# Side-chain substitutions in a minibinder against a flavodoxin-like domain

The starting design was a helical minibinder of 89 residues, modeled against a flavodoxin-like domain-containing protein. It rested on the target mainly through its first and fourth helices and the loop after the fourth. All structures and effects on binding described here were computed, and none has been tested by experiment.

Target sequence: MAKRLLIVYYSGTGNTERMAEEIGRGARRLGVEVEVKRVEECSLEDLVEADGIVVGSPTYFSNVAWQMKKIIDESVVLYRKRQLKGKVGGCFTSSGKRRDGENCLKMLEIAFGFHHGMRMLPGIVRVSGDDEKKVSEMCQQYGAEIAKQLSNEP

Starting binder sequence: MSYEEKDAHWIASNFYQYAKEGGLVEGPDKKLEEAFLNLEISADEMLEALSSFLNSLSPSVREELREAAENGGDGDSPFMEKVMKVLKS

The predicted pose of the binder on its target:
């Protein structure tokens, strides 16, 4: 009966991966079952089986990484049967500039919120130069809030 | 296209579009735009076209683009690393 949270991300070697891990840590403290996956290892079936989905990408000039865009495009087949509709969701990004990161989050929110019909919590941005301890706290709090929403769903 | 070629194309095209939409360039760069349409272009050839474009820009524009390219140290793309070297030179 434990709710399952899938955190899917693209990251080179760094900050987006750490955000994914810290979000996962925050969610686990509320007893949800968390799987953290690189986007290259994530299948469409993984998306369907999860109770909640959080997606993360570094910001490339206001856009997501192409690896994240690829799964967004492939997920269109799930729209036909509305297989993601109503799931709790979230998104995160690491960016050089805050405005570019906010634009990246809008792209993720449109794909999973507006198009797929997921219940998206507002996404979070880490900006270059941010205090790493405060970023970790923000990520863990975000994960805990996602898990709280999952625990309140039938 | 290979993984490296997809990465190069994605980064270069978003870089250029960002610069144009941000008003950081005075007009189209024909050589770079032709590179985007070349289905047989290699990552090295794309880098050469993009570098020529970047080297034509003022230092202040190049610095603004460098800041926009910063992703908090999450730079595991070999293509992006090469672009950052051009921007820092």
């Amino acid at each position: 009966m434990a709710k399952r949270l899938l955190i899917v991300y693209y990251s080179g070697t760094g900050n987006t991966e750490r955000m994914a891990e810290e979000i996962g840590r925050g969610a686990r403290r509320l007893g949800v079952e968390v799987e953290v996956k690189r986007v290259e290892e994530c299948s469409l079936e993984d998306l369907v089986e999860a109770d909640g989905i959080v997606v993360g990408s570094p910001t490339y000039f206001s856009n997501v990484a192409w690896q994240m865009k690829k799964i967004i495009d492939e997920s269109v087949v799930l729209y036909r049967k509305r297989q993601l509709k109503g799931k709790v969701g979230g998104c995160f990004t690491s960016s050089g500039k805050r405005r570019d990161g906010e634009n990246c989050l809008k792209m993720l929110e449109i794909a999973f919120g507006f198009h797929h019909g997921m219940r998206m919590l507002p996404g979070i941005v880490r900006v270059s130069g941010d205090d790493e301890k405060k970023v970790s706290e923000m990520c863990q709090q975000y994960g805990a809030e996602i898990a709280k929403q999952l625990s309140n769903e039938p | 296209m290979s993984y490296e070629e997809k990465d190069a194309h994605w980064i270069a095209s978003n870089f250029y579009q960002y610069a144009k939409e941000g008003g950081l360039v005075e007009g189209p760069d024909k050589k770079l735009e032709e590179a985007f349409l070349n289905l047989e272009i290699s990552a090295d050839e794309m880098l050469e076209a993009l570098s020529s474009f970047l080297n034509s820009l003022s230092p202040s524009v190049r610095e603004e683009l460098r800041e926009a390219a910063e992703n908090g140290g999450d730079g595991d793309s070999p293509f992006m690393e090469k672009v950052m070297k051009v921007l820092k030179s």

In binder helix 1, Tyr3, Lys6, Asp7 and Trp10 gathered around target Trp66. Target Phe61 lay among Asn14, Phe15 and Tyr18 of the same helix, Ala68 and Ala69 of helix 4, and Met80 of helix 5. Binder Glu64 formed a salt bridge with target Lys97, while Asp74, in the binder loop, hydrogen-bonded to the target segment from Ser11 to Thr16. This design served as the first lead.

## 1. Tyr3 to Arg

Changing Tyr3 to Arg in helix 1 was predicted to diminish binding. The tyrosine had packed against target Trp66 and Gln67 and hydrogen-bonded to the latter. The variant could not be placed reliably, but a flexible, positive side chain may have suited this lysine-bearing target helix poorly.

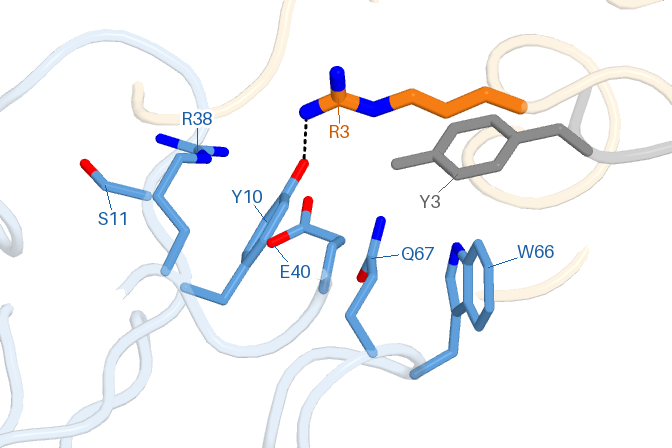
Tyr3 to Arg near target Trp66 and Gln67, with the old side chain in gray, the new one in orange and target residues in blue. In every panel, a dashed line is a polar contact in that particular model; some don't hold up in repeat predictions, and the text doesn't count them.

## 2. Tyr18 to Leu and Glu64 to Lys

Together, Tyr18 to Leu in helix 1 and Glu64 to Lys in helix 4 gave a design inferior by the score. Leucine lacks the hydroxyl with which Tyr18 had reached target Asp100, and lysine reversed the charge facing target Lys97. Either could have been responsible, and no dependable model of the complex emerged.

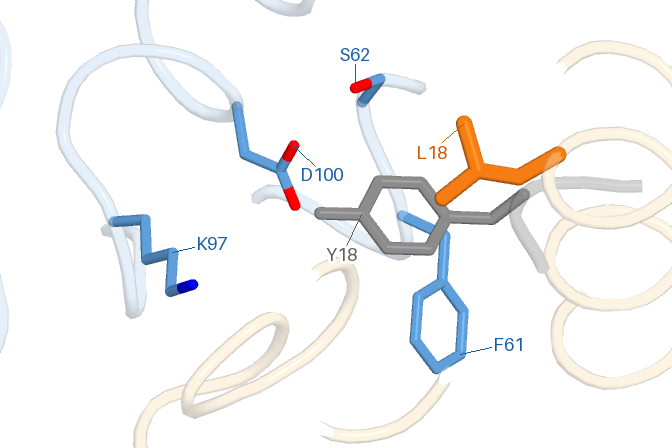
Tyr18 to Leu beside target Phe61, Ser62, Lys97 and Asp100.

## 3. Asn71 to Gly

The loop substitution Asn71 to Gly left predicted binding essentially unchanged and was not retained. Glycine kept the backbone hydrogen bond to target Ser94 and added another to Thr59. Nearby, binder Ala68 gained a backbone bond to target Phe61, while binder Glu70 lost its bond to target Gly96, so gains and losses may have balanced.

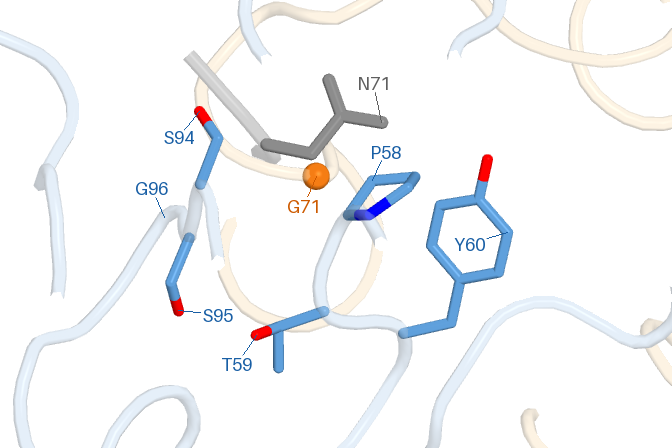
Asn71 to Gly among target Pro58 to Tyr60 and Ser94 to Gly96.

## 4. Lys6 to Ala

With Lys6 changed to Ala in helix 1, the design was far inferior by the score. Lysine had lain against target Trp66, presumably through its long hydrocarbon stem. The variant's placement was uncertain, but a methyl group was probably too short to cover the indole ring.

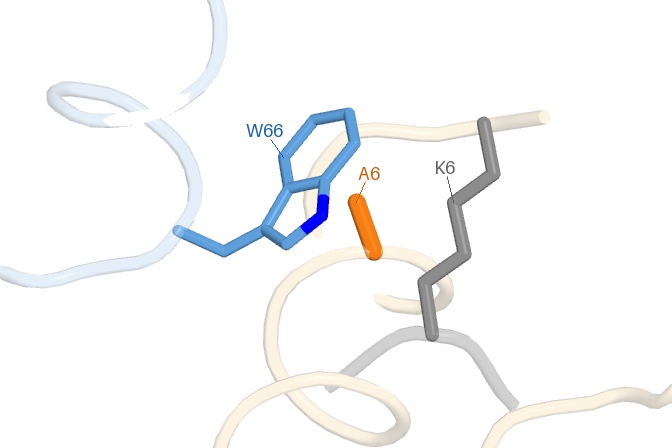
Lys6 to Ala next to target Trp66.

## 5. Tyr3 to Asp and Asn71 to Gly

Combining Tyr3 to Asp with Asn71 to Gly was predicted to boost binding, and this variant became the current lead. Asp3 still packed against target Trp66, exchanging the tyrosine's contacts with Gln67 for a salt bridge to target Lys70. Gly71 only grazed the target, and binder Tyr18 lost its hold on target Asp100. Since the glycine alone had been neutral, the gain probably came from Asp3 or from the pairing. A preference for negative charge near Lys70 would also fit the earlier result with arginine.

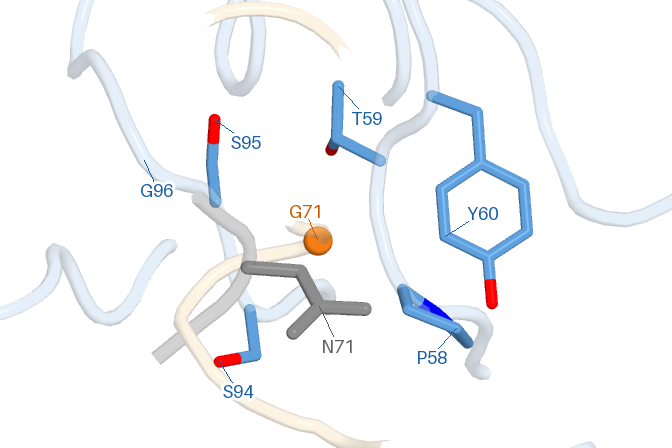
Asn71 to Gly, one of the paired substitutions, near target Thr59, Tyr60 and Ser94.

## 6. Gly73 to Asp

Predicted binding diminished sharply when Gly73 was changed to Asp. This loop glycine had made only glancing contact with target Thr13, Asn15 and Ser128, and the variant had no trustworthy bound arrangement. The loop may have needed glycine's backbone freedom, or tolerated another carboxylate beside its own Asp74 poorly.

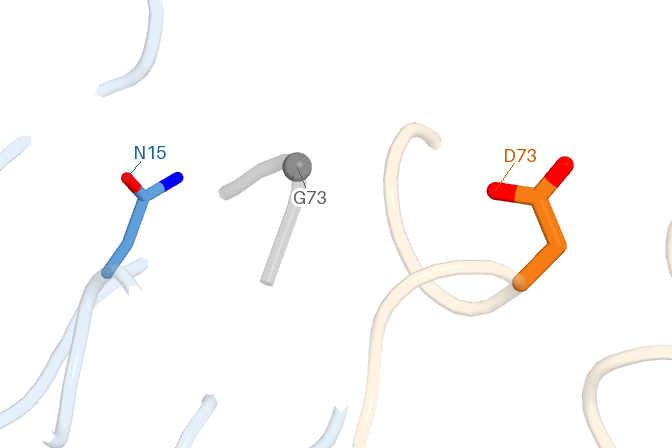
Gly73 to Asp near target Asn15, with the variant laid onto the earlier design's pose.

## 7. Lys6 to Ile

Lys6 to Ile proved inferior to the current lead by the score. Isoleucine still touched target Trp66, but binder Asp3 lost its salt bridge to target Lys70, and binder Met80 parted from target Tyr60. The branched side chain may have shifted the binder's seating where the slender lysine had fitted easily.

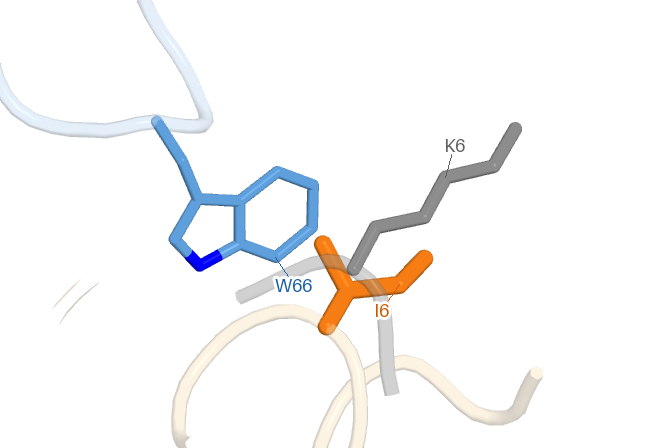
Lys6 to Ile beside target Trp66.

## 8. Asn14 to Trp and Ala68 to Tyr

Introducing Asn14 to Trp together with Ala68 to Tyr was predicted to diminish binding greatly. Both original residues had packed against target Phe61, with Asn14 also hydrogen-bonding to target Asn63 and Ala68 to the Phe61 backbone. The larger rings plausibly overfilled this space, although the complex was not modeled with confidence and their effects could not be separated.

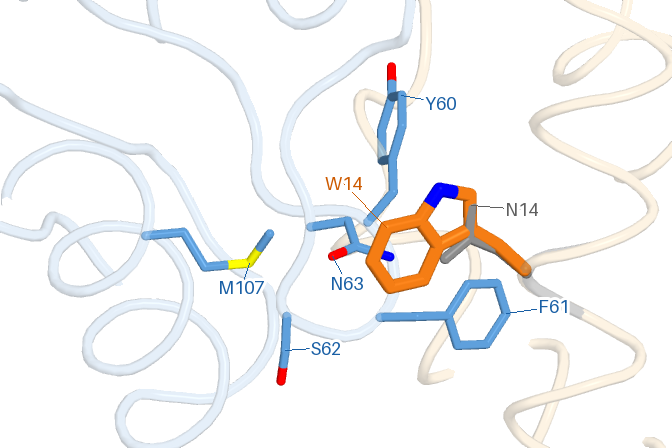
Asn14 to Trp, overlaid on the earlier design's pose, near target Tyr60, Phe61 and Asn63.

## 9. Gly71 to Leu

Changing Gly71 to Leu made the design far inferior by the score. Glycine had sat lightly between the target stretches Pro58 to Tyr60 and Ser94 to Gly96, and no reliable placement was found with leucine. Because asparagine had been tolerated, the position may have required a polar or minimal residue able to adopt a tight turn.

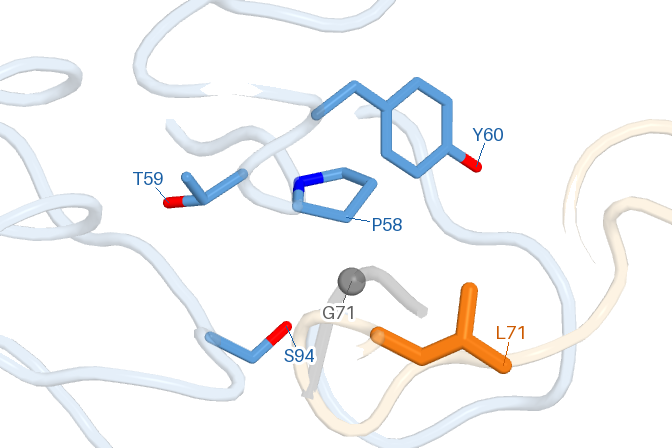
Gly71 to Leu with target Pro58, Thr59, Tyr60 and Ser94.

## 10. Ser77 to Ile

Further along the loop, Ser77 to Ile was predicted to diminish binding severely. Serine had merely brushed target Tyr10 and Gln67, and the variant's position on the target was unresolved. These slight contacts did not explain so large a loss.

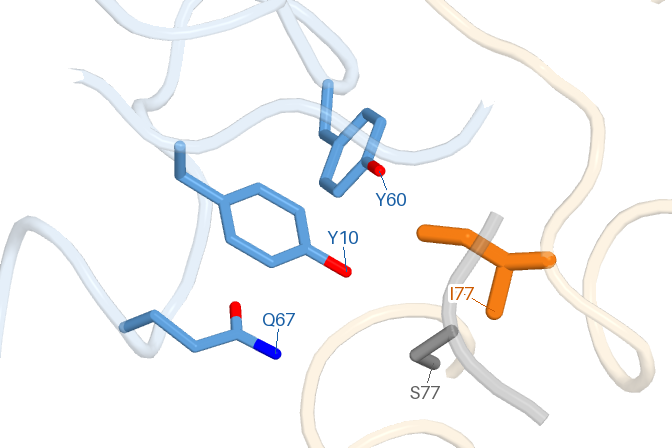
Ser77 to Ile near target Tyr10, Tyr60 and Gln67.

## 11. Asn14 to Phe

By the score, Asn14 to Phe was far inferior to the current lead. Phenylalanine could not reproduce the amide's hydrogen bond to target Asn63, and it probably crowded target Phe61, although no secure model was available to show this. An aromatic ring at this position was thus unfavorable even with binder Ala68 intact.

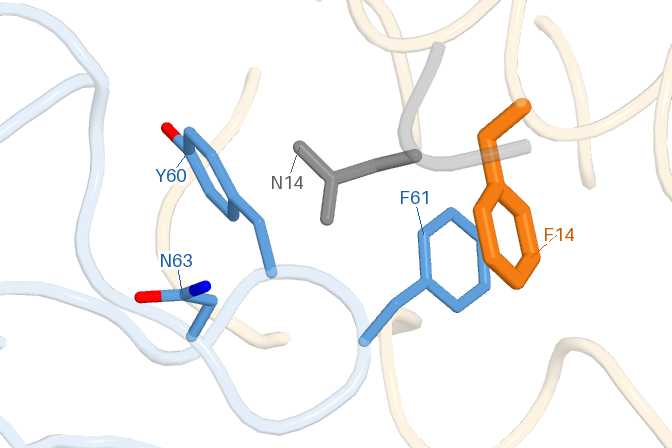
Asn14 to Phe beside target Tyr60, Phe61 and Asn63.

## 12. Gly72 to His

Binding was expected to diminish with Gly72 changed to His. The backbone of this loop glycine had hydrogen-bonded to target Asn15 and Arg126. The variant's geometry remained uncertain, but making room for an imidazole ring could have pulled the backbone away from those partners.

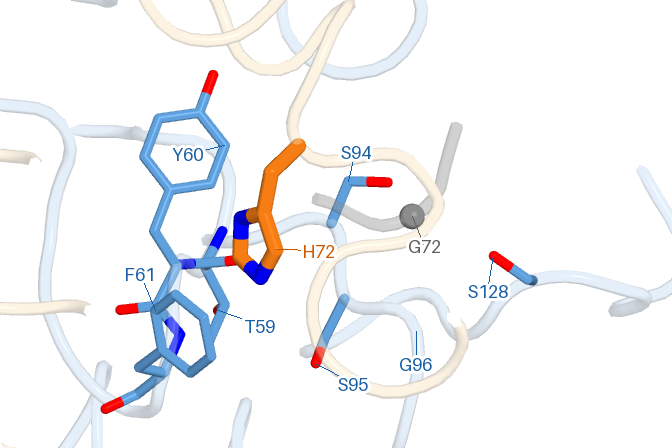
Gly72 to His, superimposed on the earlier design's pose, among target Thr59 to Phe61, Ser94 to Gly96 and Ser128.

## 13. Asp7 to Ile

Asp7 to Ile in helix 1 was predicted to boost binding greatly and was carried into the current lead. In the preceding lead, the aspartate had only skimmed target Trp66 and Gln67, whereas isoleucine packed against Trp66. A nonpolar side chain probably suited the indole better than a carboxylate, which is costly to remove from water. Binder Tyr18 also regained its packing and hydrogen bond with target Asp100.

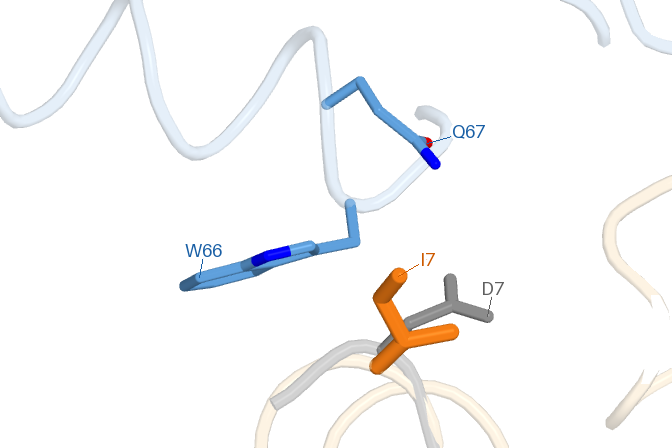
Asp7 to Ile next to target Trp66 and Gln67.

## 14. Phe15 to Met

The variant with Phe15 changed to Met was superior by the score and became the current lead. Both side chains packed against target Phe61, but the flexible methionine may have let helix 1 settle differently. Binder Tyr18 gained packing with target Ser62 and a hydrogen bond to Lys97. Binder Asn14 meanwhile lost its contacts with target Phe61 and Asn63, suggesting that the aromatics tried there had suffered more from bulk than from a missing hydrogen bond.

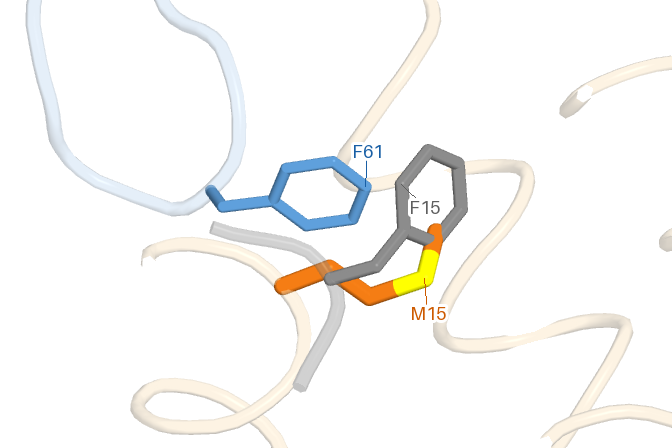
Phe15 to Met beside target Phe61.

## 15. Gly73 to Asn

Changing Gly73 to Asn was predicted to diminish binding. The glycine backbone had by now formed a hydrogen bond to target Thr13, which asparagine scarcely reached. Binder Gly75 also lost its bond to Thr13, although the salt bridge from binder Asp3 to target Lys70 returned. As a neutral residue was disfavored too, charge alone seemed unlikely to explain the preference for glycine.

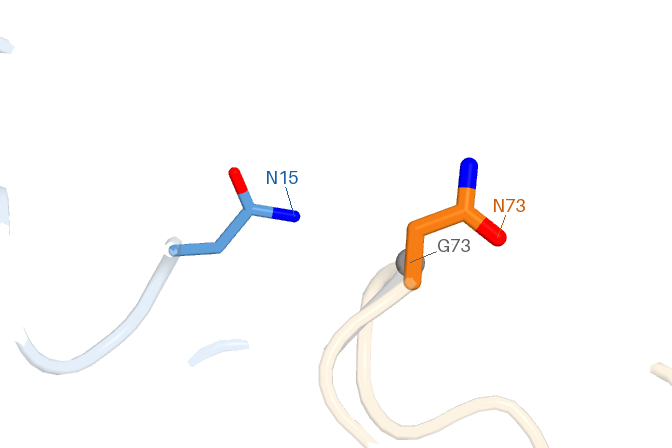
Gly73 to Asn near target Asn15.

## 16. Trp10 to Asn

Trp10 to Asn in helix 1 left the design far inferior by the score. Tryptophan had spanned target Asn63, Trp66 and Lys69 and hydrogen-bonded to the backbone of Val64. Asparagine retained only the contact with Trp66, apparently being too small to cover the rest of this surface.

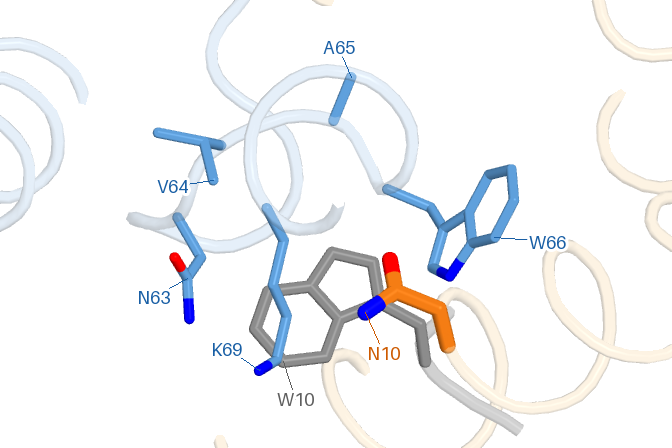
Trp10 to Asn with target Asn63, Val64, Ala65, Trp66 and Lys69.

## The best design and the target's preferences

The best design was the lead from trial 14, carrying Tyr3 to Asp, Asp7 to Ile, Phe15 to Met and Asn71 to Gly. It was far superior to the starting design by the score, and its interface was predicted with confidence.

Final binder sequence: MSDEEKIAHWIASNMYQYAKEGGLVEGPDKKLEEAFLNLEISADEMLEALSSFLNSLSPSVREELREAAEGGGDGDSPFMEKVMKVLKS

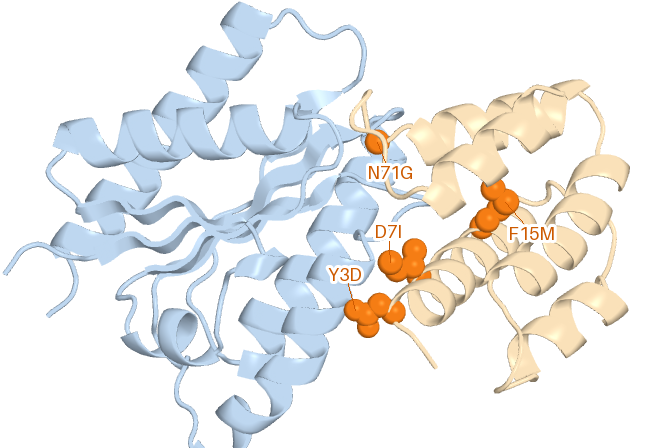
The whole final complex, with the target in pale blue, the binder in pale orange and side chains that differ from the start as orange spheres.

Around target Trp66, the predictions favored broad nonpolar cover from binder Ile7, Trp10 and the stem of Lys6. An acidic residue suited position 3, although its salt bridge was absent from the final model. Around target Phe61, they favored a flexible Met15 in a pocket shared with binder Tyr18, Leu65, Ala68, Ala69 and Met80, with a compact Asn14 nearby. Binder Tyr18 and Glu64, varied only together, supplied the polar links to target Asp100 and Lys97.

In the binder loop, the predictions favored glycines at positions 71 to 73, whose backbones bonded to the target and probably helped seat Asp74, itself never varied, against target Ser11 to Thr16. They disfavored arginine at position 3, shorter side chains at 6 and 10, aromatic bulk at 14, added side chains at 72 and 73, and branched hydrophobic residues at 71 and 77.